# A helical minibinder at the C-terminal surface of a DUF302 protein

The binder covers the last helix of a DUF302 domain-containing protein from Azonexaceae, the short tail that follows it and the edge of an earlier helix. This surface combines leucines, glutamates and arginines with a terminal tryptophan.

Target sequence: MVEAGDFRSTHEALVEAVEAEGLIVGAVIPFGRMLDRTAGALEAEMNPLVEAEIVQFCSAGLAWQMVVEDPGQIAFCPLSVAIYVTAAEPGRVTMVYRSTGGATPARIKAEALLFRLVERAAELARLRW

Starting binder, 93 residues: HKKKKKDKKDSKFEKFFIKKQLEPLEKEKEFVKKFFREELVFLYKIMDNGDLDDEEREVVKEMKKDLIEFMQEFKEFFQKREKILKEKLKELQ

Here is the predicted structure of the unmutated complex.
């Protein structure tokens, strides 16, 4: 859970945290807009996500270790962190990620990286005022 | 006490000085924010790549905590000063 100023500031802080780890953001998926585009066709009443993005990034070293340990671990790649704001809590920006758990050394490293990125993004976001 | 002409002249003069305090404030704010960002990233690198023993790691964690507290204090300072100056300017209109 992250107390951040706003959605854009949190996005920029997360990108900065990724880059500070020596990684590159590979993609930003505009998930909130994707849901909005489908709402009418699916007869959905309201998109609960006011803002939502999924930020994807790669670590080649972790990807190699994951696949060498077990080819099925490709399912964890690429790593990502989602950022969202709900209509129910419009002043609260949340970052969340799919846990890689602790079953293998590579999963432990990926989990630690994801946690560290979110923690540092929250800290960096405090400078965007 | 000053009459109407003096009050108008004083108000005009005071507006000028308030505006001159506001003009550099955004630059100063951005400079300080850049400084804090660079220091914070430096601490991240030390924590990740340094050959630190447990005591040294705790010192770096405390430095980070202190830096984040200073960041909050400066944010509050700049926001308060800007608000005061803008309110004073509004009162003189």
């Amino acid at each position: 859970m992250v107390e951040a100023g706003d959605f854009r500031s949190t996005h920029e802080a997360l990108v900065e945290a990724v880059e500070a780890e020596g990684l590159i953001v590979g993609a930003v998926i505009p998930f909130g807009r994707m849901l909005d585009r489908t709402a009418g066709a699916l007869e959905a009443e309201m998109n609960p996500l006011v803002e939502a993005e999924i930020v994807q990034f790669c670590s080649a070293g972790l990807a190699w270790q994951m696949v060498v340990e077990d080819p099925g671990q490709i399912a964890f790649c690429p790593l990502s962190v989602a950022i969202y704001v709900t209509a129910a809590e419009p002043g609260r920006v949340t970052m969340v990620y799919r846990s890689t758990g602790g079953a293998t050394p590579a999963r432990i490293k990926a989990e630690a990286l994801l946690f560290r990125l979110v923690e540092r993004a929250a800290e960096l976001a405090r400078l965007r005022w | 006490h000053k009459k109407k002409k003096k009050d108008k002249k004083d108000s005009k003069f005071e507006k000028f000085f308030i505006k001159k305090q506001l003009e550099p404030l955004e630059k100063e704010k951005e400079f300080v924010k850049k400084f804090f960002r660079e220091e914070l990233v430096f601490l991240y690198k030390i924590m990740d790549n340094g050959d630190l023993d447990d005591e040294e790691r705790e010192v770096v964690k405390e430095m980070k905590k202190d830096l984040i507290e200073f960041m909050q204090e400066f944010k509050e300072f700049f926001q308060k000063r800007e608000k005061i100056l803008k309110e004073k300017l509004k009162e003189l209109q």

Two binder helices face the site. On the first, Phe36 and Leu40 cover target Leu127 and Leu124, Tyr44 and Asp48 meet target Arg120, and Arg37 pairs with target Glu16. On the second, Lys64 and Ile68 meet target Glu123, and Met71 rests on target Leu127. Binder Lys29, Lys33, Lys75 and Phe78 surround target Trp129.

All structures and outcomes here are computed predictions, untested by experiment. Each variant is made from the best design so far and compared with it, and its mutations are carried forward only if it improves on that design. Residues belong to the binder unless identified as the target's.

## From target Arg120 to the tail

After Lys33Arg, Tyr44Met and Ile68Leu, the binder is predicted to hold the target far more loosely than the starting design does. Tyr44 lies against target Arg120 and Leu124 and hydrogen-bonds to the target's Glu123 and Arg120 backbone. Methionine lacks both its ring and its hydroxyl, a plausible cost, but the variant has no reliably modelled placement and the three effects cannot be separated.

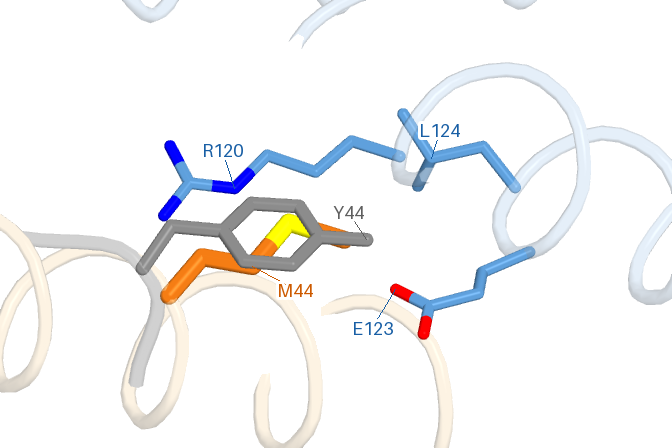
Tyr44Met, with the old side chain in gray, the new one in orange and target Arg120, Glu123 and Leu124 in blue. The close-ups each come from a single predicted structure, whose polar contacts are dashed; the text counts only contacts that most of the models share.

Comparing Tyr44Asp with the starting design gives a large predicted binding advantage to the starting design. This mutation alone leaves the complex without a dependable geometry. Aspartate is probably too short to replace the tyrosine's contacts, and it brings a negative charge toward target Glu123.

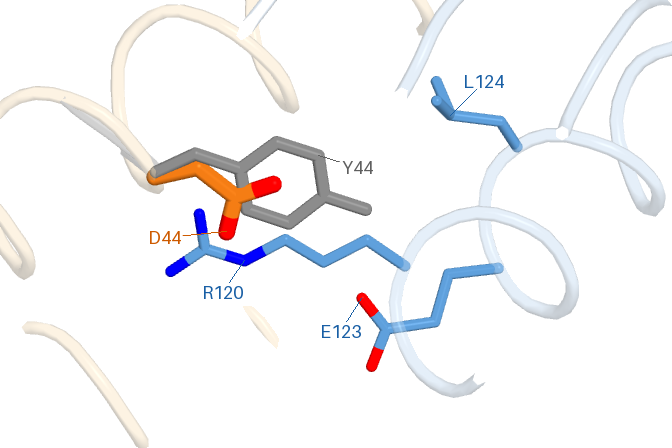
Tyr44Asp, overlaid on the earlier design's pose, with target Arg120, Glu123 and Leu124.

The Gln79Met variant shows reduced binding in the prediction. Gln79 only grazes target Trp129, and methionine makes no lasting contact. Elsewhere, Val32 gains contact with that tryptophan while Lys33 loses its hydrogen bond to the tryptophan's backbone, so the cost may be indirect.

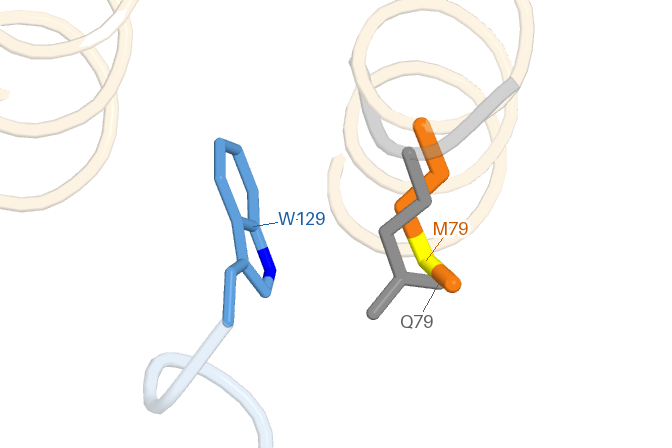
Gln79Met and target Trp129.

Computed binding strength for the Lys9Pro, Lys33Arg and Arg37His variant is lower than for the starting design. His37 trades the salt bridge to target Glu16 for a hydrogen bond and touches target Leu127. Arg33 loses the lysine's hold on target Trp129 and lies against target Leu127, near the like charge of target Arg128. That shift may outweigh a new contact between Val32 and the tryptophan. Position 9 makes no steady contact, although proline could disturb its helix.

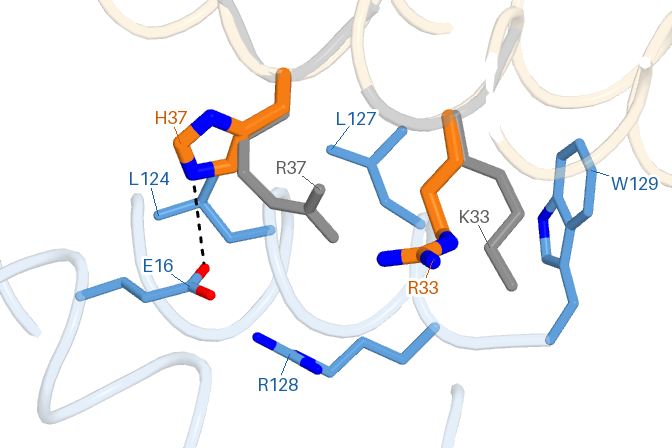
Arg37His and Lys33Arg with target Glu16, Leu124, Leu127, Arg128 and Trp129.

## Target Glu123 and the neighboring hydrophobic surface

For Lys29Phe, Lys64Ala, Lys75Phe and Gln79Tyr, the prediction is much worse binding. Alanine removes the Lys64 salt bridge to target Glu123, while three new aromatic rings may crowd the space around target Trp129. No trustworthy bound arrangement emerges to distinguish these explanations.

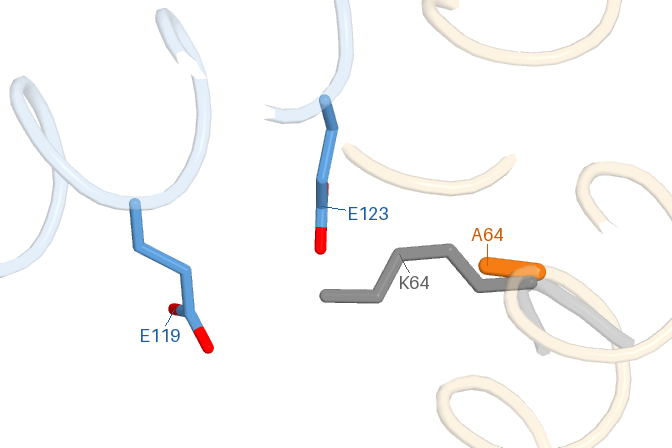
Lys64Ala, superimposed on the earlier design's pose, with target Glu119 and Glu123.

The computed effect of Lys33Asn, Arg37Tyr, Tyr44Gln and Phe74Tyr on binding is strongly unfavorable. The first three replace residues that make polar contacts with target Trp129, Glu16 and Glu123, respectively, whereas Phe74 only brushes the tryptophan. The new contacts are uncertain, but disturbing so much of the first helix's binding face probably contributes.

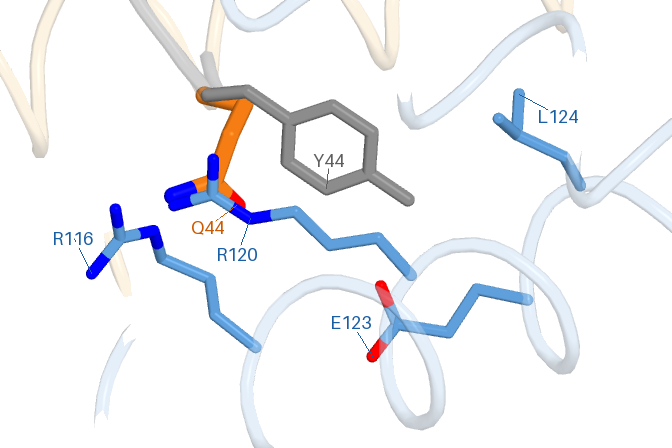
Tyr44Gln, overlaid on the earlier design's pose, with target Arg116, Arg120, Glu123 and Leu124.

After Lys64Met alone, the binder is expected to grip the target far more loosely than the starting design does. Lys64 both lies against target Glu123 and forms a salt bridge with it. Methionine offers a similarly long, flexible chain without the charge, and the binder can no longer be placed reliably, which suggests that the charge matters.

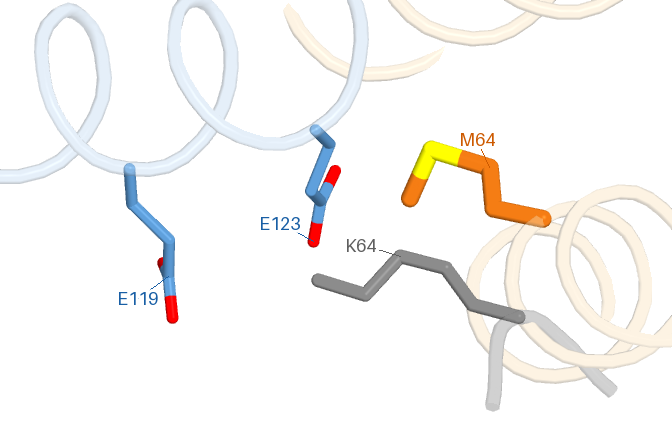
Lys64Met with target Glu119 and Glu123.

Between the Phe36Thr, Tyr44Gln, Lys64Asn and Met71Arg variant and the starting design, predicted binding heavily favors the latter. Two positions already sensitive to single mutations change together, and both Phe36 and Met71, which cover target Leu127, become polar. Any of these changes could account for the poorly defined complex.

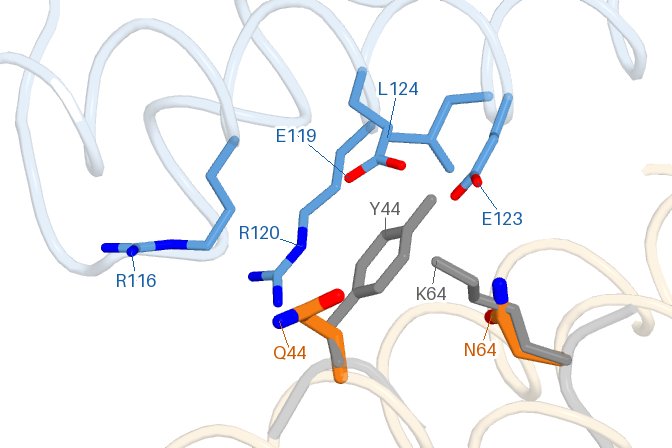
Tyr44Gln and Lys64Asn, laid over the earlier design's pose, with target Arg116, Glu119, Arg120, Glu123 and Leu124.

The Lys29Arg, Arg37Pro, Leu40His and Ile68Gln variant shows greatly reduced binding in the model, with no settled docking position. Proline removes the salt bridge to target Glu16 and may distort the first helix. Histidine and glutamine put polar groups where Leu40 and Ile68 give nonpolar cover to the target's last helix.

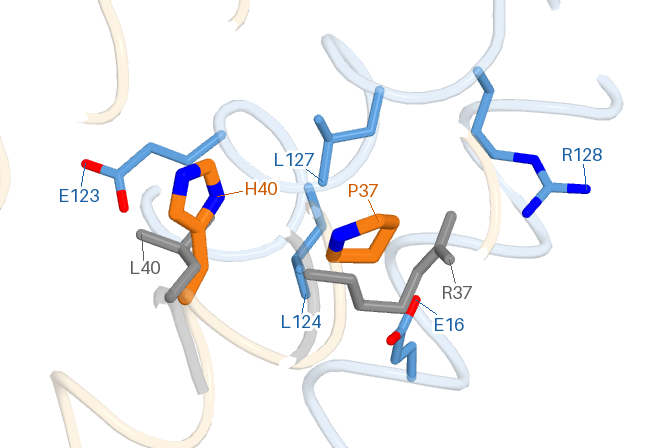
Arg37Pro and Leu40His, overlaid on the earlier design's pose, with target Glu16, Glu123, Leu124, Leu127 and Arg128.

## Target Leu127 and the charged rim

Predicted binding strength for the Met71Ser variant is higher than for the starting design, making it the best design so far. Methionine's contact with target Leu127 gives way to a hydrogen bond from serine to target Trp129. Lys33 and Arg37 gain contact with target Arg128, and Arg37 with target Leu124, while Phe36 leaves target Leu127 and Lys64 keeps only its salt bridge. A small polar side chain appears to suit this position by offering the tail a bonding partner.

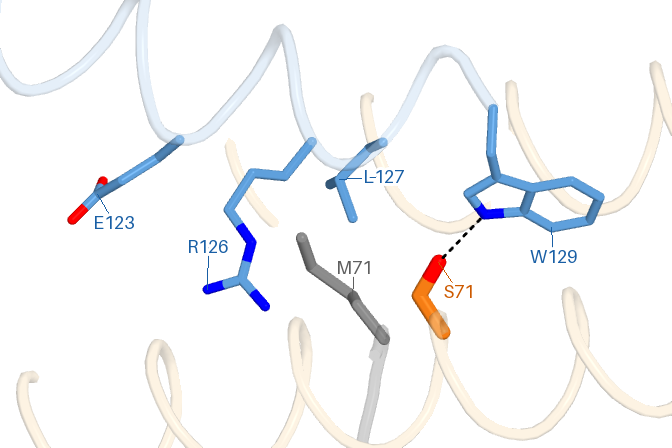
Met71Ser with target Glu123, Arg126, Leu127 and Trp129.

For Tyr44Trp, Met47Glu and Lys75Val, the expectation is much worse binding than for the Ser71 design. The local contacts do not explain this: Trp44 keeps the tyrosine's partners and adds target Ala20, Glu47 forms a salt bridge with target Arg120, and Val75 still touches target Trp129. Losses elsewhere may matter, including the hydrogen bond from Lys33 to the tail and the contact of Arg37 with target Leu127, although Phe36 and Lys64 regain packing.

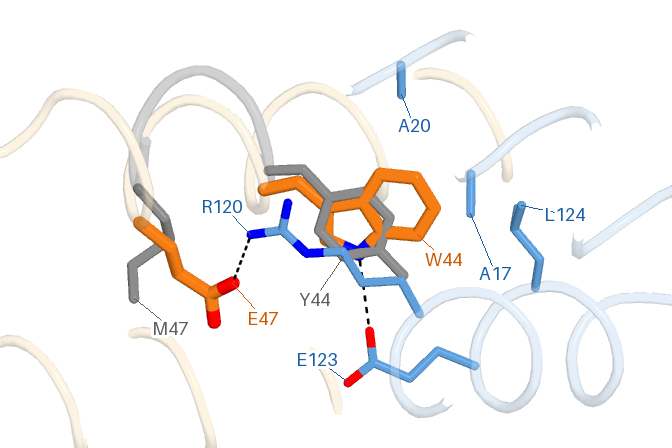
Tyr44Trp and Met47Glu with target Ala17, Ala20, Arg120, Glu123 and Leu124.

The modelled effect of Ile18Val, Arg37His and Gln72Asp on binding is favorable, and all three join Ser71 in the best design so far. Asp72 forms a salt bridge with target Arg126, where glutamine hydrogen-bonds to the backbone. His37 touches less of the target than arginine does and replaces the salt bridge to target Glu16 with a hydrogen bond, but it removes a positive charge near target Arg128. Phe36 returns to target Leu127, some other packing is lost, and position 18 stays off the interface. Better charge matching is a plausible cause, though no single mutation can be credited.

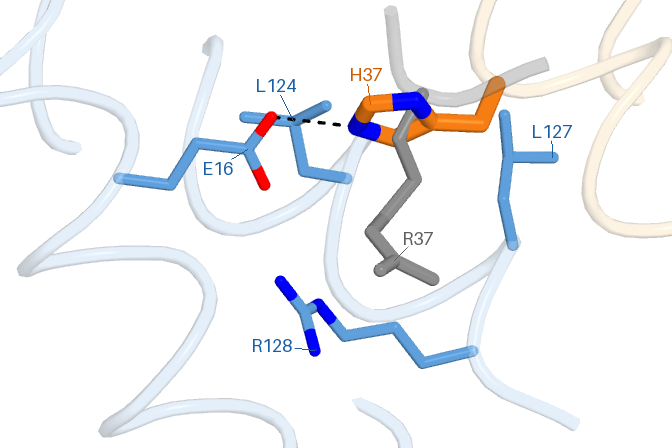
Arg37His with target Glu16, Leu124, Leu127 and Arg128.

After Glu28Pro, Lys33Arg and Met47Glu, the binder is predicted to hold the target about as tightly as the best design so far, and the mutations are not kept. Arg33 reproduces the lysine's contacts with target Trp129, and position 28 has no steady partner. Glu47 again pairs with target Arg120, with no net benefit in this combination.

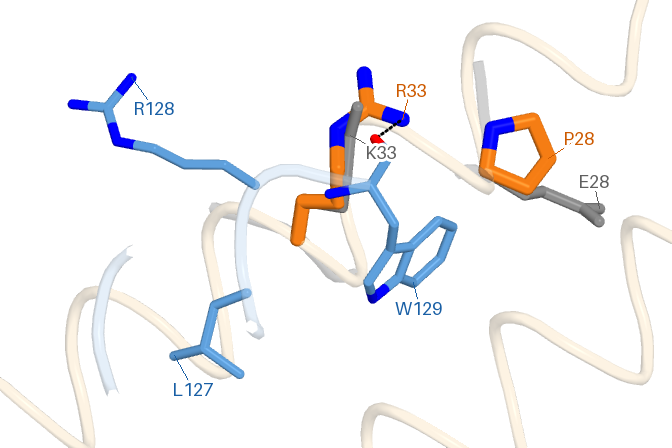
Lys33Arg and Glu28Pro with target Leu127, Arg128 and Trp129.

Setting Phe16Ala, Lys29Arg and Tyr44Met against the best design so far leaves the variant at a large predicted disadvantage. Binder position 16 is off the interface, and Arg29 still rests on target Trp129. Met44 lies against target Arg120, Glu123 and Leu124 but makes none of the tyrosine's hydrogen bonds. Their loss is the most visible explanation, although the other mutations may contribute.

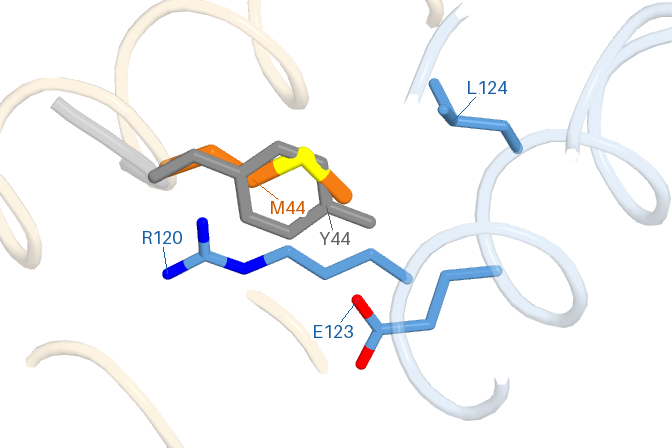
Tyr44Met with target Arg120, Glu123 and Leu124.

## The pocket around target Trp129 and the adjoining leucines

The Lys29Met, Val32Gly, Phe36Tyr and Ser71Pro variant shows sharply reduced computed binding, and its placement is uncertain. Proline removes the serine that hydrogen-bonds to target Trp129, and glycine removes a side chain lining the same pocket. Both also tend to destabilize helices, while Tyr36 adds a hydroxyl near the nonpolar target Leu127.

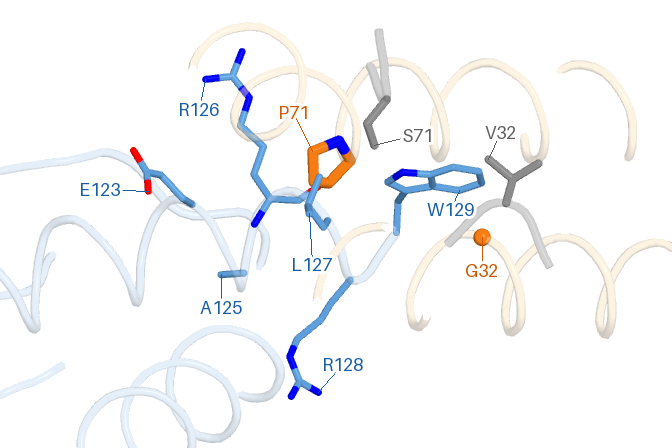
Ser71Pro and Val32Gly, superimposed on the earlier design's pose, with target Glu123 and Ala125 through Trp129.

Expected binding strength for the Leu40Ser, Asp72Trp and Lys75Trp variant is far lower than for the best design so far. Serine is probably too small to span target Glu123, Leu124 and Leu127 as Leu40 does. The tryptophans remove the salt bridge to target Arg126 and add bulk beside target Trp129. The resulting contacts cannot be modelled with confidence.

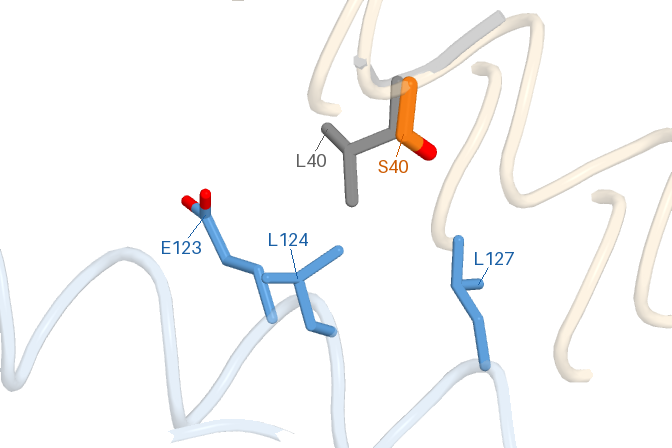
Leu40Ser, overlaid on the earlier design's pose, with target Glu123, Leu124 and Leu127.

For Phe36Leu, Val41Ile and Phe78Lys, the model points to much worse binding. Leu36 scarcely reaches target Leu127, Lys78 loses the phenylalanine's contact with target Trp129, and Val32 also leaves the tryptophan. New contacts from Ile41 to target Glu16 and Leu124, and from Leu67 to target Leu127, apparently do not compensate for the two missing rings.

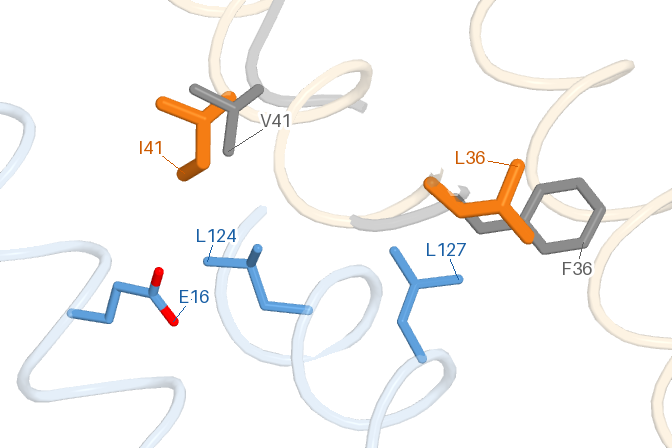
Val41Ile and Phe36Leu with target Glu16, Leu124 and Leu127.

The predicted effect of Lys33Gln, Lys64Glu, Asp72Glu and Phe74Trp on binding is strongly unfavorable, with no well-defined complex. Glu64 turns an attraction to target Glu123 into a likely repulsion, consistent with the other replacements of this lysine. The remaining mutations alter partners of target Arg126 and Trp129 and may add to the cost.

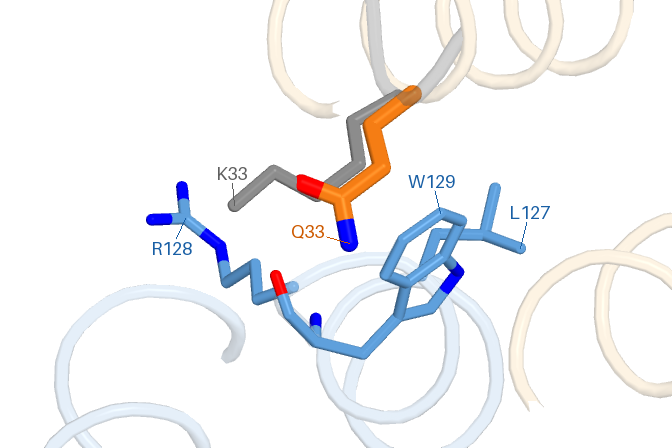
Lys33Gln, laid over the earlier design's pose, with target Leu127, Arg128 and Trp129.

After Phe17Ile, Lys33Arg, Ile68Leu and Gln79Met, the binder is predicted to hold the target more tightly than the best design so far, and all four are kept. Arg33 retains the contacts with target Trp129 and also lies against target Arg128. Leu68 reaches target Leu127 as well as Glu123 and Arg126, and Lys64 regains its packing against target Glu123. Positions 17 and 79 make no steady contact. Broader packing may explain the gain, but Arg33, Leu68 and Met79 each also occur in poorer variants, so their value may depend on context.

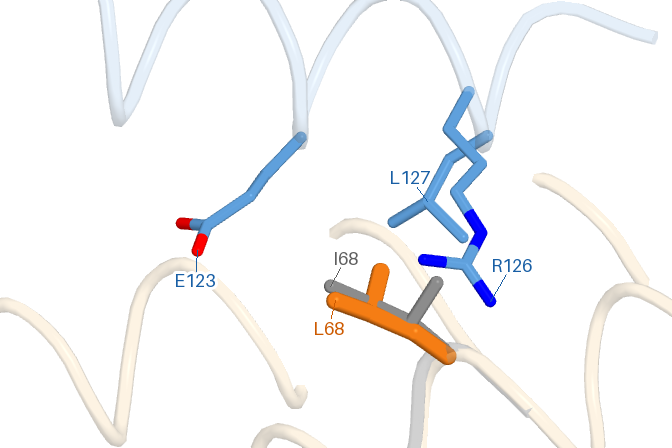
Ile68Leu with target Glu123, Arg126 and Leu127.

## The interface as a whole

The best design overall carries Phe17Ile, Ile18Val, Lys33Arg, Arg37His, Ile68Leu, Met71Ser, Gln72Asp and Gln79Met. It is predicted to bind far better than the starting design, with a confidently modelled interface.

Final binder: HKKKKKDKKDSKFEKFIVKKQLEPLEKEKEFVRKFFHEELVFLYKIMDNGDLDDEEREVVKEMKKDLLEFSDEFKEFFMKREKILKEKLKELQ

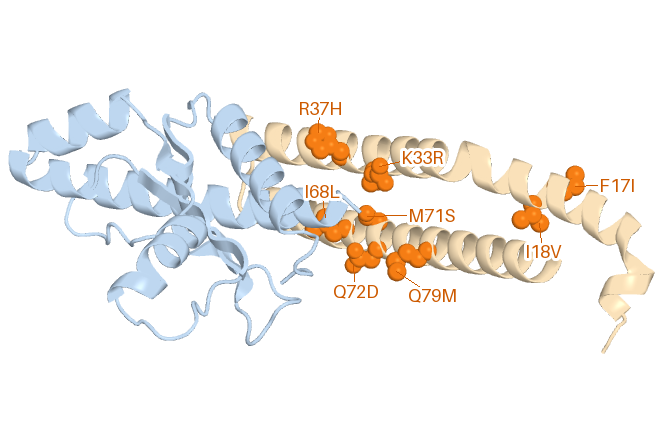
The final complex, with the target in pale blue, the binder in pale orange and side chains that differ from the start as orange spheres.

Along the target's last helix, the predictions favor a nonpolar center bordered by complementary charges. Phe36, Leu40 and Leu68 together cover target Leu124 and Leu127, while Asp48, Lys64 and Asp72 pair with target Arg120, Glu123 and Arg126, respectively. Tyr44 supplies both an aromatic surface and hydrogen bonds, and His37 gives target Glu16 a polar partner on the earlier helix.

At the tail, they favor enclosing target Trp129 with Val32, Phe74, Phe78 and the long side chains of Lys29 and Lys75, with hydrogen bonds from Arg33 and a small, polar Ser71.

Single mutations give the clearest support to tyrosine at 44, a positive charge at 64 and serine at 71; the other preferences rest on combined mutations or modelled contacts. The predictions argue against replacing Tyr44 or Lys64 and, less directly, against shrinking the nonpolar contacts or making them polar, crowding the tryptophan pocket, or placing proline or glycine at helical positions that touch the target.